Side-chain replacements in a minibinder against a CENP-V/GFA domain-containing protein

The target, a CENP-V/GFA domain-containing protein: MKLEGSCHCQAVRFSLESAQPYPFMRCYCSICRKTAGGGGYAINLGGDYRTLQVEGREHVSVYQARLTDPATGEVRTSEGRRHFCGLCASALWLWDPTWPDLVHPFASAIDTELPVPPEHTHLMLDSKASWVEPQVQGHDRCFAEYPDESFAQWHQRLGLGG

The starting design, a 77-residue minibinder: GDHDSSSSFRELLRRRGGRSSSHRIFEMYKRLILMLMRRVKRLREDGNPENRRIIERLERMIKEIRKAAPNFIFVFQ

Co-folded model of the target and the binder:
């Protein structure tokens, strides 16, 4: 499925191919809720980095989070590159060189009409803001930290993609 | 009331798999890939022609590990 996205001010426009277009994964981690979360969480999608096309790249800024290991207190820089518009602050996509062929656009930046997921996955719930009440319904899955399904596995289990 | 709502939410977290094992496994795969990528970089910078076969083997290992690891975003952190 071809996805088209943009920042709010339209200075950055992008497109990519996605085999996993369902916006099902809600992340409540402190990075997502502070950088891309209007309701206390962010949603990203799966996509093919090799198909990513960007207009207005000179306005794209990159953030790499500082991570603290809770067991040791050790601080490191995340390999994840969170791309955002330097003019209007819109979160756009995430790319990690550890999996260089994947790209993860934020659903909030996608202008293409997305399919409605029949269930949602709520992750990083241990990091949610105190005022957030997750809207957990039906067969939704909840995780204190990371889930046990990939984007591809979720779509395959539900018969929603390839 | 209020107590029941709070208890129900905490119970839902437990039932829906609130464990961190997936996170530890994903981080282990990621650490391994990054370590192998650094070794490939050092071997290329060495410039020894005999390193070509070792580099090819290591790159194949990286590809297999990427396929075996969950390929979704734990890089939300």
């Amino acid at each position: 499925m071809k996805l088209e996205g943009s920042c709010h001010c339209q200075a950055v426009r992008f497109s990519l191919e996605s085999a996993q277009p369902y916006p099902f994964m809600r992340c409540y981690c402190s990075i997502c809720r502070k950088t891309a979360g209007g309701g206390g969480y962010a949603i990203n999608l799966g996509g093919d980095y090799r198909t990513l096309q960007v207009e207005g790249r000179e306005h794209v800024s990159v953030y790499q989070a500082r991570l603290t290991d809770p067991a040791t207190g050790e601080v490191r820089t995340s390999e994840g590159r969170r791309h955002f518009c330097g003019l209007c602050a819109s979160a756009l996509w995430l790319w990690d060189p550890t999996w260089p062929d994947l790209v993860h656009p934020f659903a909030s930046a996608i202008d293409t009409e997305l399919p409605v997921p029949p269930e949602h996955t709520h992750l990083m719930l241990d990091s949610k803001a105190s005022w957030v009440e997750p809207q957990v319904q039906g067969h939704d899955r909840c995780f204190a930290e990371y889930p046990d399904e990939s984007f591809a596995q979720w779509h395959q289990r539900l018969g929603l993609g390839g | 009331g209020d107590h029941d709502s709070s208890s129900s939410f905490r119970e839902l977290l437990r039932r829906r798999g609130g464990r961190s094992s997936s996170h530890r496994i994903f981080e282990m795969y990621k650490r391994l890939i990054l370590m192998l990528m650094r070794r490939v970089k050092r071997l290329r910078e060495d410039g020894n022609p005999e390193n070509r076969r070792i580099i090819e083997r290591l790159e194949r290992m990286i590809k297999e590990i990427r396929k075996a690891a969950p390929n979704f975003i734990f890089v939300f952190q």

The site spans several target loops and the strands beside them. The binder's second and third helices meet target Thr98 and Trp99, with binder Lys30 reaching the acidic target residues Glu79 and Asp96. The binder's C-terminal tail runs from target Tyr146 and Pro147 toward Cys27, Ile31 and Arg82, while its first helix lies against target Leu125 and Pro134.

Nothing here has been tested at the bench, and all structures and changes in binding are a model's predictions. Each round alters the binder and compares it with the reference, the best design so far.

Round 1 makes p.Leu13Pro, and predicted affinity is essentially unchanged. Leu13, in the binder's first helix, rests against target Leu125. Proline only grazes target Cys142, and the binder repositions. Since proline also tends to disrupt helices, this tolerance suggests the spot contributes little. The starting design remains the reference.

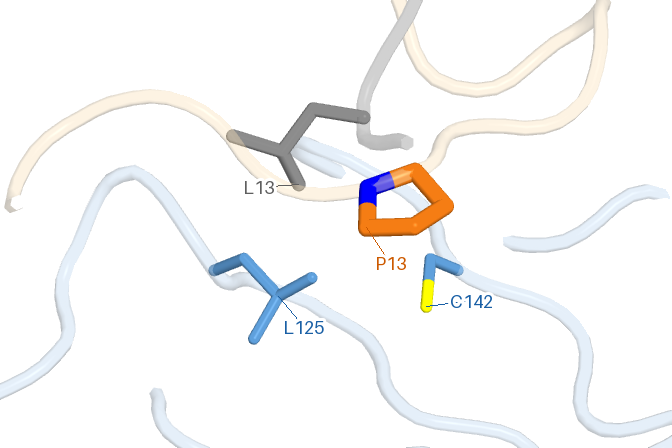
The p.Leu13Pro replacement near target Leu125 and Cys142, with the old side chain in gray, the new one in orange and target residues in blue. Dashes in these pictures mark polar contacts in a single prediction; some don't hold up in repeat predictions, and the text doesn't count them.

Round 2 combines p.Ser22Asn and p.Ala69Glu, with no real change in predicted affinity. In the binder's second helix, position 22 trades a faint contact with target Tyr146 for equally faint ones with Pro147, Asp148 and Glu149. In the third helix, Glu69 brushes target Trp99 as alanine did. Neither forms a firm interaction, and neither is kept.

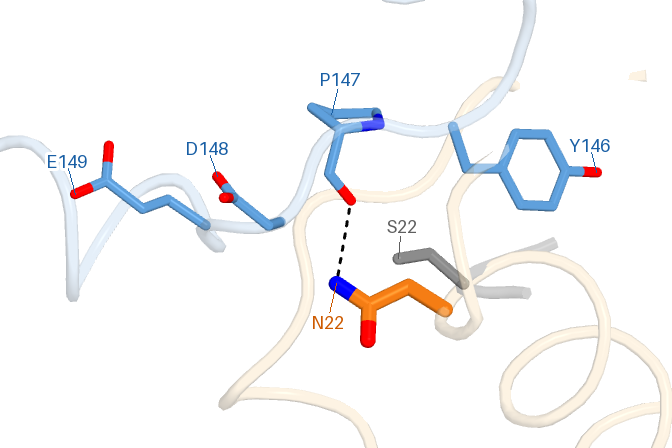
The p.Ser22Asn replacement beside target Tyr146, Pro147, Asp148 and Glu149.

With p.Gly18Leu and p.Arg66Tyr in round 3, predicted affinity is lower. Leu18 gives a binder loop a new contact with target Cys142. In the third helix, Tyr66 preserves arginine's hydrogen bond to the backbone of target Thr98 and its contact with Trp99, but loses Pro100. Binder Lys30 also leaves Trp99. A rigid ring may follow this target loop less well than flexible arginine, though Leu18 could share the blame. Both are dropped.

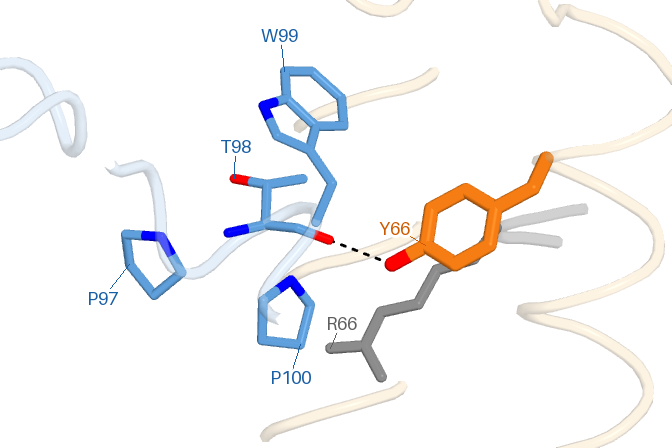
The p.Arg66Tyr replacement beside target Pro97, Thr98, Trp99 and Pro100.

Round 4 brings p.Lys30Leu, p.Val75Tyr and p.Phe76Leu, and the result is expected to be a much weaker binder. Leucine at 30 still lies against target Thr98 and Trp99 but cannot form lysine's salt bridges to Glu79 and Asp96. As the binder moves, its Tyr75 finds target Met25 and Leu123, while Leu76 gives up phenylalanine's contacts with target Cys27, Cys32, Asn44 and Arg82. Losses at either 30 or 76 could be responsible, and the reference stands.

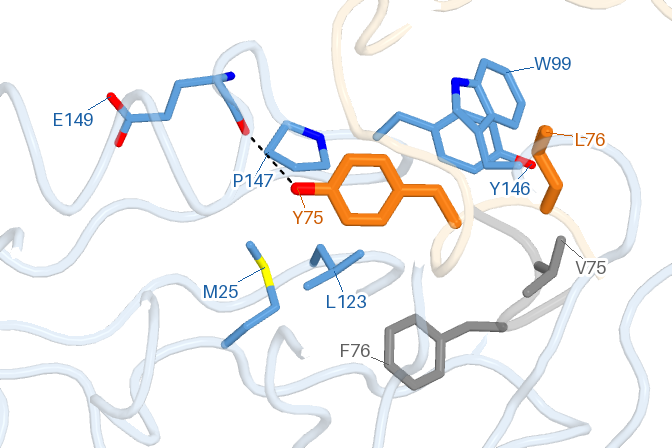
The p.Val75Tyr and p.Phe76Leu replacements near target Met25, Trp99, Leu123, Tyr146, Pro147 and Glu149, with the old binder overlaid on the new pose.

Predicted affinity is far lower in round 5, which makes p.Phe26Lys, p.Glu27Met and p.Met37Lys. These second-helix changes remove a ring lying against target Trp99, an acid paired with target Arg76 and a slight contact with target Pro97. The model cannot place the variant reliably, so its new contacts are unknown and the three effects cannot be separated. All are discarded.

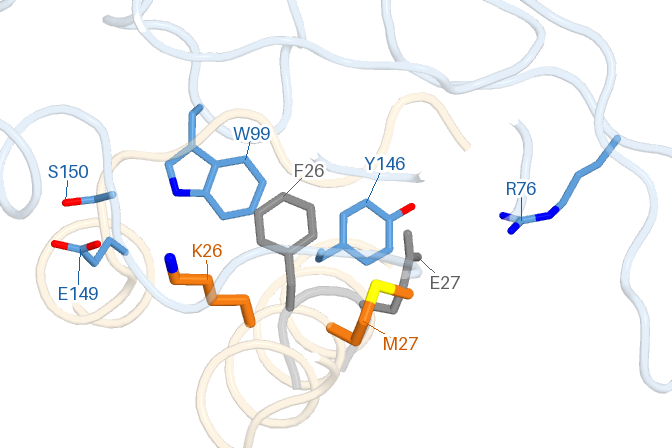
The p.Phe26Lys and p.Glu27Met replacements near target Arg76, Trp99, Tyr146, Glu149 and Ser150.

Round 6 tries p.Gly18Val, and predicted affinity stays level. Neither glycine nor valine in this binder loop holds a lasting contact with the target, so the added hydrophobic surface apparently goes unused. Glycine stays.

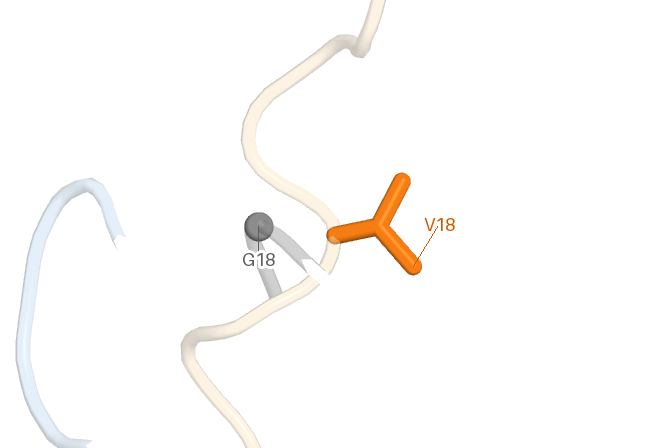
The p.Gly18Val replacement, with the old binder overlaid on the new pose and no target residue near enough to draw.

In round 7, p.Leu13Asn gives a design expected to bind about as well as the reference. The binder adjusts its position, and the polar asparagine loses leucine's contact with target Leu125 without finding another. As with proline, that contact seems dispensable. The replacement is not adopted.

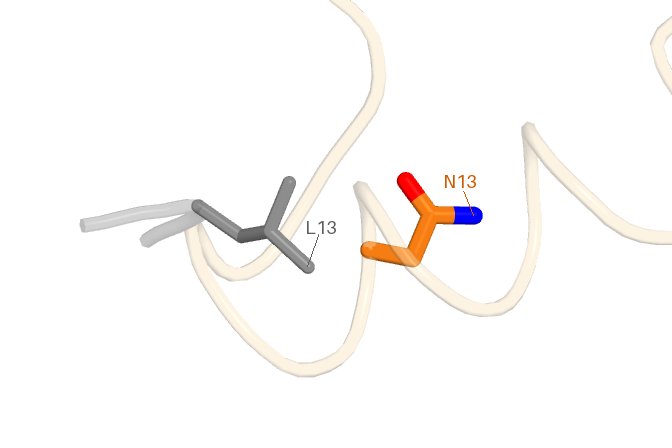
The p.Leu13Asn replacement, with the old binder overlaid on the new pose and no target residue within drawing range.

Round 8 makes p.Phe9Gln, leaving predicted affinity much as it was. Binder Phe9 rests on target Pro134, whereas glutamine has no consistent partner. Losing a whole aromatic ring at no evident cost suggests again that the first helix is peripheral. The reference is unchanged.

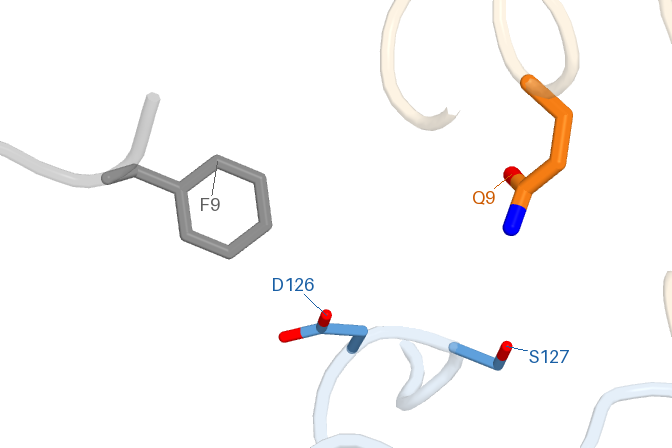
The p.Phe9Gln replacement near target Asp126 and Ser127, with the old binder overlaid on the new pose.

Round 9 joins p.Ser22Asn, p.Val75Ile and p.Phe76Asp, and predicted affinity is higher. The binder settles into a new position. In its tail, Val75 only skimmed the target, but the larger Ile75 nestles against target Leu123, Met124, Tyr146 and Pro147. Asp76 leaves phenylalanine's partners Cys27, Cys32 and Asn44, instead touching target Ile31, hydrogen bonding to Ser78 and forming a salt bridge with Arg82. Binder Asn22 merely brushes target Asp148. Fuller hydrophobic contact and a complementary charge make the tail the likelier source of the gain, although no replacement is isolated. This design becomes the reference.

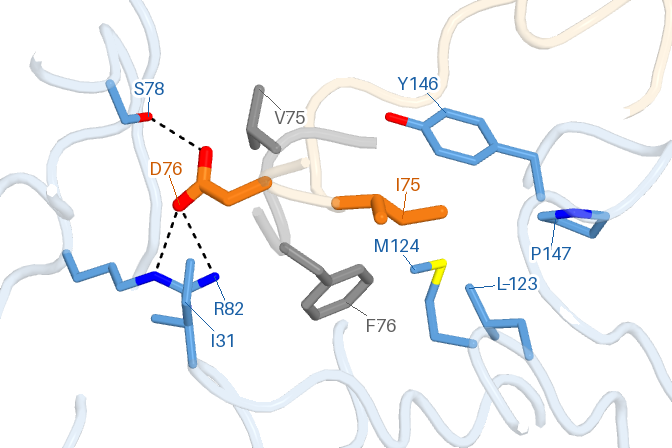
The p.Phe76Asp and p.Val75Ile replacements among target Ile31, Ser78, Arg82, Leu123, Met124, Tyr146 and Pro147.

The round 10 variant, with p.Pro70Arg and p.Phe72Tyr, is expected to be a stronger binder. Pro70, at the end of the binder's third helix, has no regular partner, and arginine only grazes target Ala152. Tyr72 exchanges phenylalanine's contacts with target Tyr146, Pro147 and Glu149 for light ones with Ser150 and Gln153. These contacts hardly explain a gain. However, the binder shifts, and the backbone of its Asn71 now hydrogen bonds to target Ser150 and Gln153. Removing the rigid proline may permit this arrangement. Both replacements enter the reference.

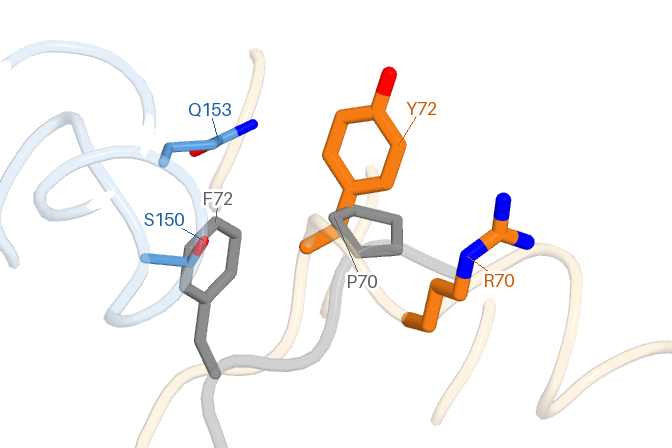
The p.Phe72Tyr and p.Pro70Arg replacements near target Ser150 and Gln153, with the old binder overlaid on the new pose.

Round 11 makes p.Ala69Ile, and predicted affinity is much lower. Binder Ala69 by now sits snugly against target Trp99. Isoleucine touches the same ring, but the binder is displaced, breaking the salt bridge from its Lys30 to target Glu79 and the hydrogen bond from its Asn22 to the backbone of target Asp148. New polar contacts elsewhere evidently do not compensate. The branched side chain probably crowds this spot, whereas the flexible glutamate of round 2 was tolerated in an earlier, looser fit. Alanine is retained.

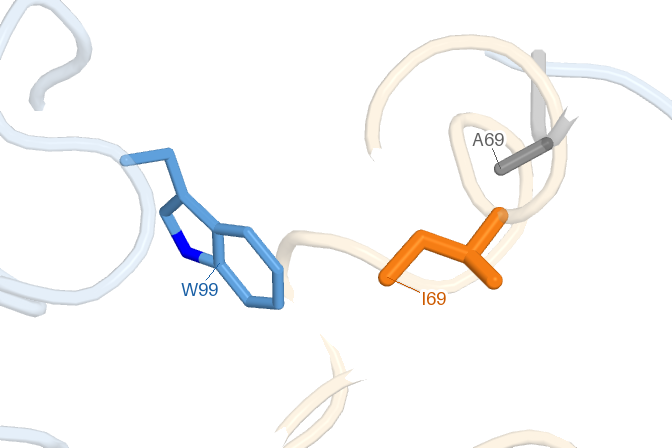
The p.Ala69Ile replacement beside target Trp99, with the old binder overlaid on the new pose.

With p.Leu12Gln in round 12, predicted affinity holds steady. Leucine and glutamine both lie against target Cys142 from the binder's first helix, so this contact does not seem to need a hydrophobic side chain. Leucine stays.

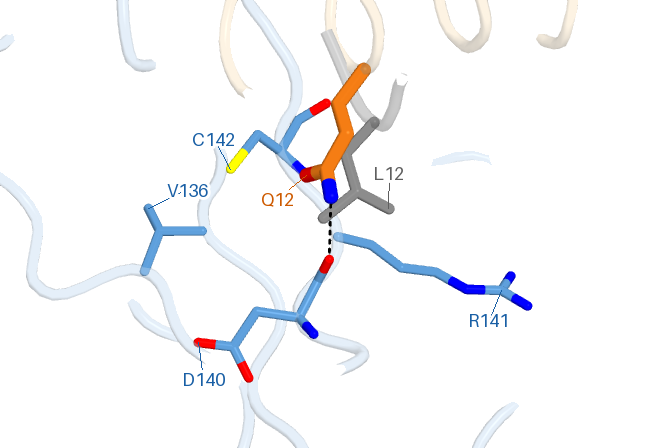
The p.Leu12Gln replacement near target Val136, Asp140, Arg141 and Cys142.

Round 13 pairs p.Phe26Met with p.Lys30Arg, giving what is expected to be a weaker binder. Met26 keeps the contact with target Trp99, though without a ring. Arg30 keeps the positive charge, yet it touches only target Thr98, losing Trp99 and both salt bridges to Glu79 and Asp96. Its broad guanidinium group may not fit where lysine's compact amine does, so charge alone appears insufficient. Methionine may also contribute, and neither is kept.

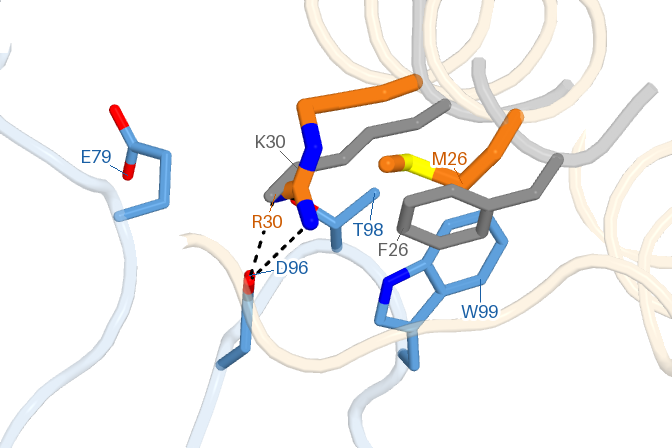
The p.Lys30Arg and p.Phe26Met replacements near target Glu79, Asp96, Thr98 and Trp99.

Predicted affinity is about the same after p.Arg19Lys and p.Tyr72Phe in round 14. Binder position 19 stays clear of the target, and Phe72 skims target Ser150 and Gln153 just as tyrosine does. Binder Asp76 loses a hydrogen bond to target Tyr146 and approaches Asp96. The hydroxyl at 72 seems unnecessary, which points indirectly to position 70 as the source of the round 10 gain. The reference keeps Arg19 and Tyr72.

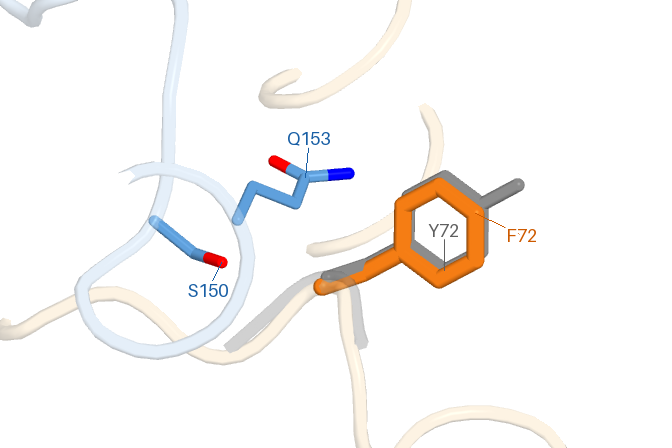
The p.Tyr72Phe replacement beside target Ser150 and Gln153.

Round 15 makes p.Phe26Tyr, and predicted affinity is higher. Tyrosine lies against target Trp99 as phenylalanine does, with no new hydrogen bond evident. Binder Asp76 changes its contacts just as in round 14, where there was no benefit, so the contacts leave the gain unexplained. One possibility is that tyrosine preserves the ring contact while offering a polar edge to water. Tyr26 is carried into the reference.

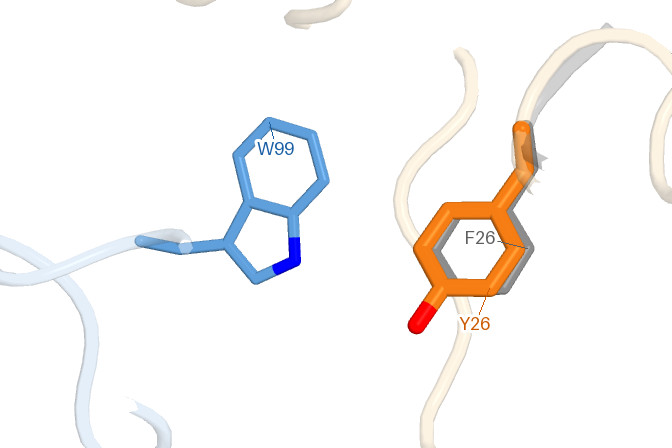
The p.Phe26Tyr replacement beside target Trp99.

Round 16 introduces p.His23Thr and p.Ile73Pro, and a far weaker binder is expected. Thr23 maintains histidine's contact with target Tyr146. In the tail, Ile73 lies against target Trp99 and Leu102, but proline moves to Asp148 and Glu149 and makes a backbone hydrogen bond with Ser150. The binder slides, and its Ser20 and Asn22 lose their hold on target Asp148. Losing a hydrophobic anchor and constraining the tail could explain the drop, though Thr23 may matter too. Both are rejected.

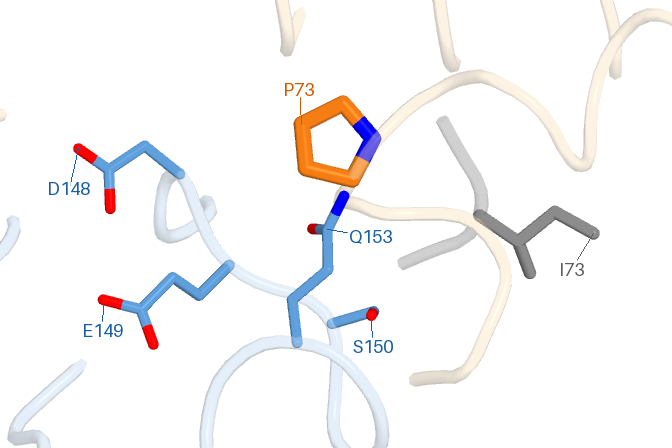
The p.Ile73Pro replacement near target Asp148, Glu149, Ser150 and Gln153, with the old binder overlaid on the new pose.

In round 17, p.Ser7Ala and p.Leu34Val leave predicted affinity where it was. Binder position 7 is off the interface, and the shorter Val34 still reaches target Glu79 from the second helix. A new hydrogen bond between binder Asn71 and target Gln156 brings no apparent benefit. The reference stands.

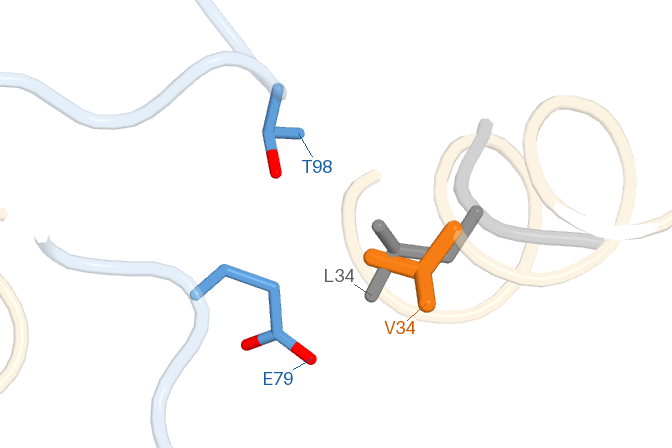
The p.Leu34Val replacement beside target Glu79 and Thr98.

For round 18, with p.His23Leu and p.Asn71Ser, predicted affinity is much lower. Leu23 still meets target Tyr146, but Ser71 loses the backbone hydrogen bonds to target Ser150 and Gln153. The binder shifts, and its Ile75 leaves target His104. A side chain can influence backbone bonds through the local shape it favors, which may be asparagine's role here. Since His23 is also replaced in round 16, its loss could contribute to both drops. Neither replacement is kept.

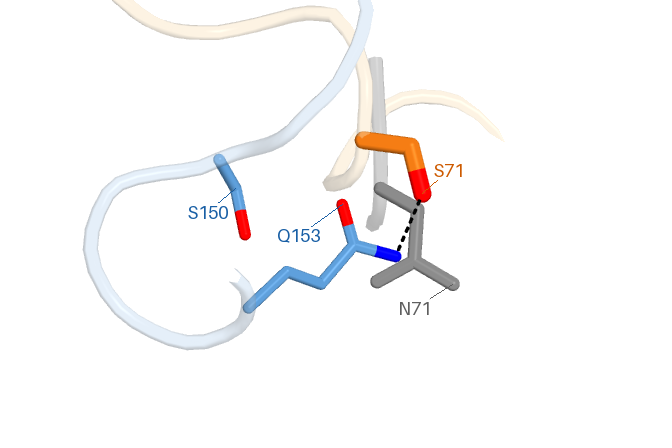
The p.Asn71Ser replacement near target Ser150 and Gln153, with the old binder overlaid on the new pose.

Round 19 makes p.Asn22Thr, p.Lys30Ile and p.Ala69Phe, and this variant is expected to be a much weaker binder. No trustworthy bound arrangement emerges. The replacements remove the asparagine that bonds to the backbone of target Asp148, take away the charge facing target Glu79 and Asp96, and add a bulky ring beside target Trp99. Any of these could be costly, and the reference is retained.

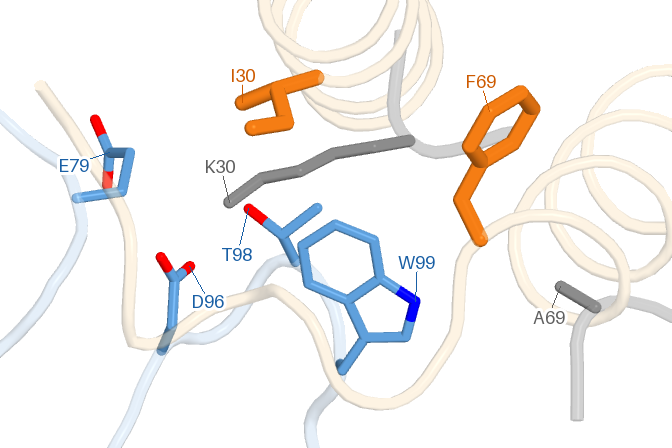
The p.Lys30Ile and p.Ala69Phe replacements near target Glu79, Asp96, Thr98 and Trp99.

The best design is therefore the one from round 15, carrying p.Ser22Asn, p.Phe26Tyr, p.Pro70Arg, p.Phe72Tyr, p.Val75Ile and p.Phe76Asp. Its interface is modelled with confidence, and its predicted affinity is far higher than that of the starting design.

Its sequence: GDHDSSSSFRELLRRRGGRSSNHRIYEMYKRLILMLMRRVKRLREDGNPENRRIIERLERMIKEIRKAARNYIFIDQ

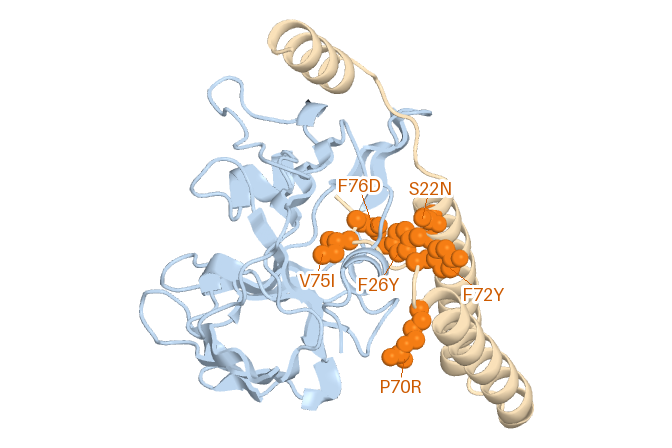
The whole final complex, with the target in pale blue, the binder in pale orange and side chains that differ from the start as orange spheres.

The predictions favor a binder that closely surrounds the target's Thr98 and Trp99 loop. That means an aromatic ring at binder position 26, preferably tyrosine, with hydrophobic Ile33 and Ile73, a small Ala69, and Arg66 bonding to the loop's backbone. They also favor Lys30 opposite target Glu79 and Asp96. Every variant lacking it has lower predicted affinity, though each carries other replacements too.

Along the target stretch from Tyr146 to Gln153, the favored binder keeps Asn22, His23, Asn71 and Phe74, and has arginine in place of proline at 70. Its Ile75 ends up against target Asn44, Leu94, His104 and Phe151, suggesting a place for a medium-sized hydrophobic side chain. Binder Asp76 is less certain, since it finishes near the like charges of target Glu79 and Asp96, without its earlier salt bridge. The first helix and binder positions 19, 34 and 72 tolerate the changes tried. The predictions argue against branched or aromatic bulk at 69, proline at 73, and replacements that sacrifice the Lys30 salt bridges or the Asn71 backbone bonds.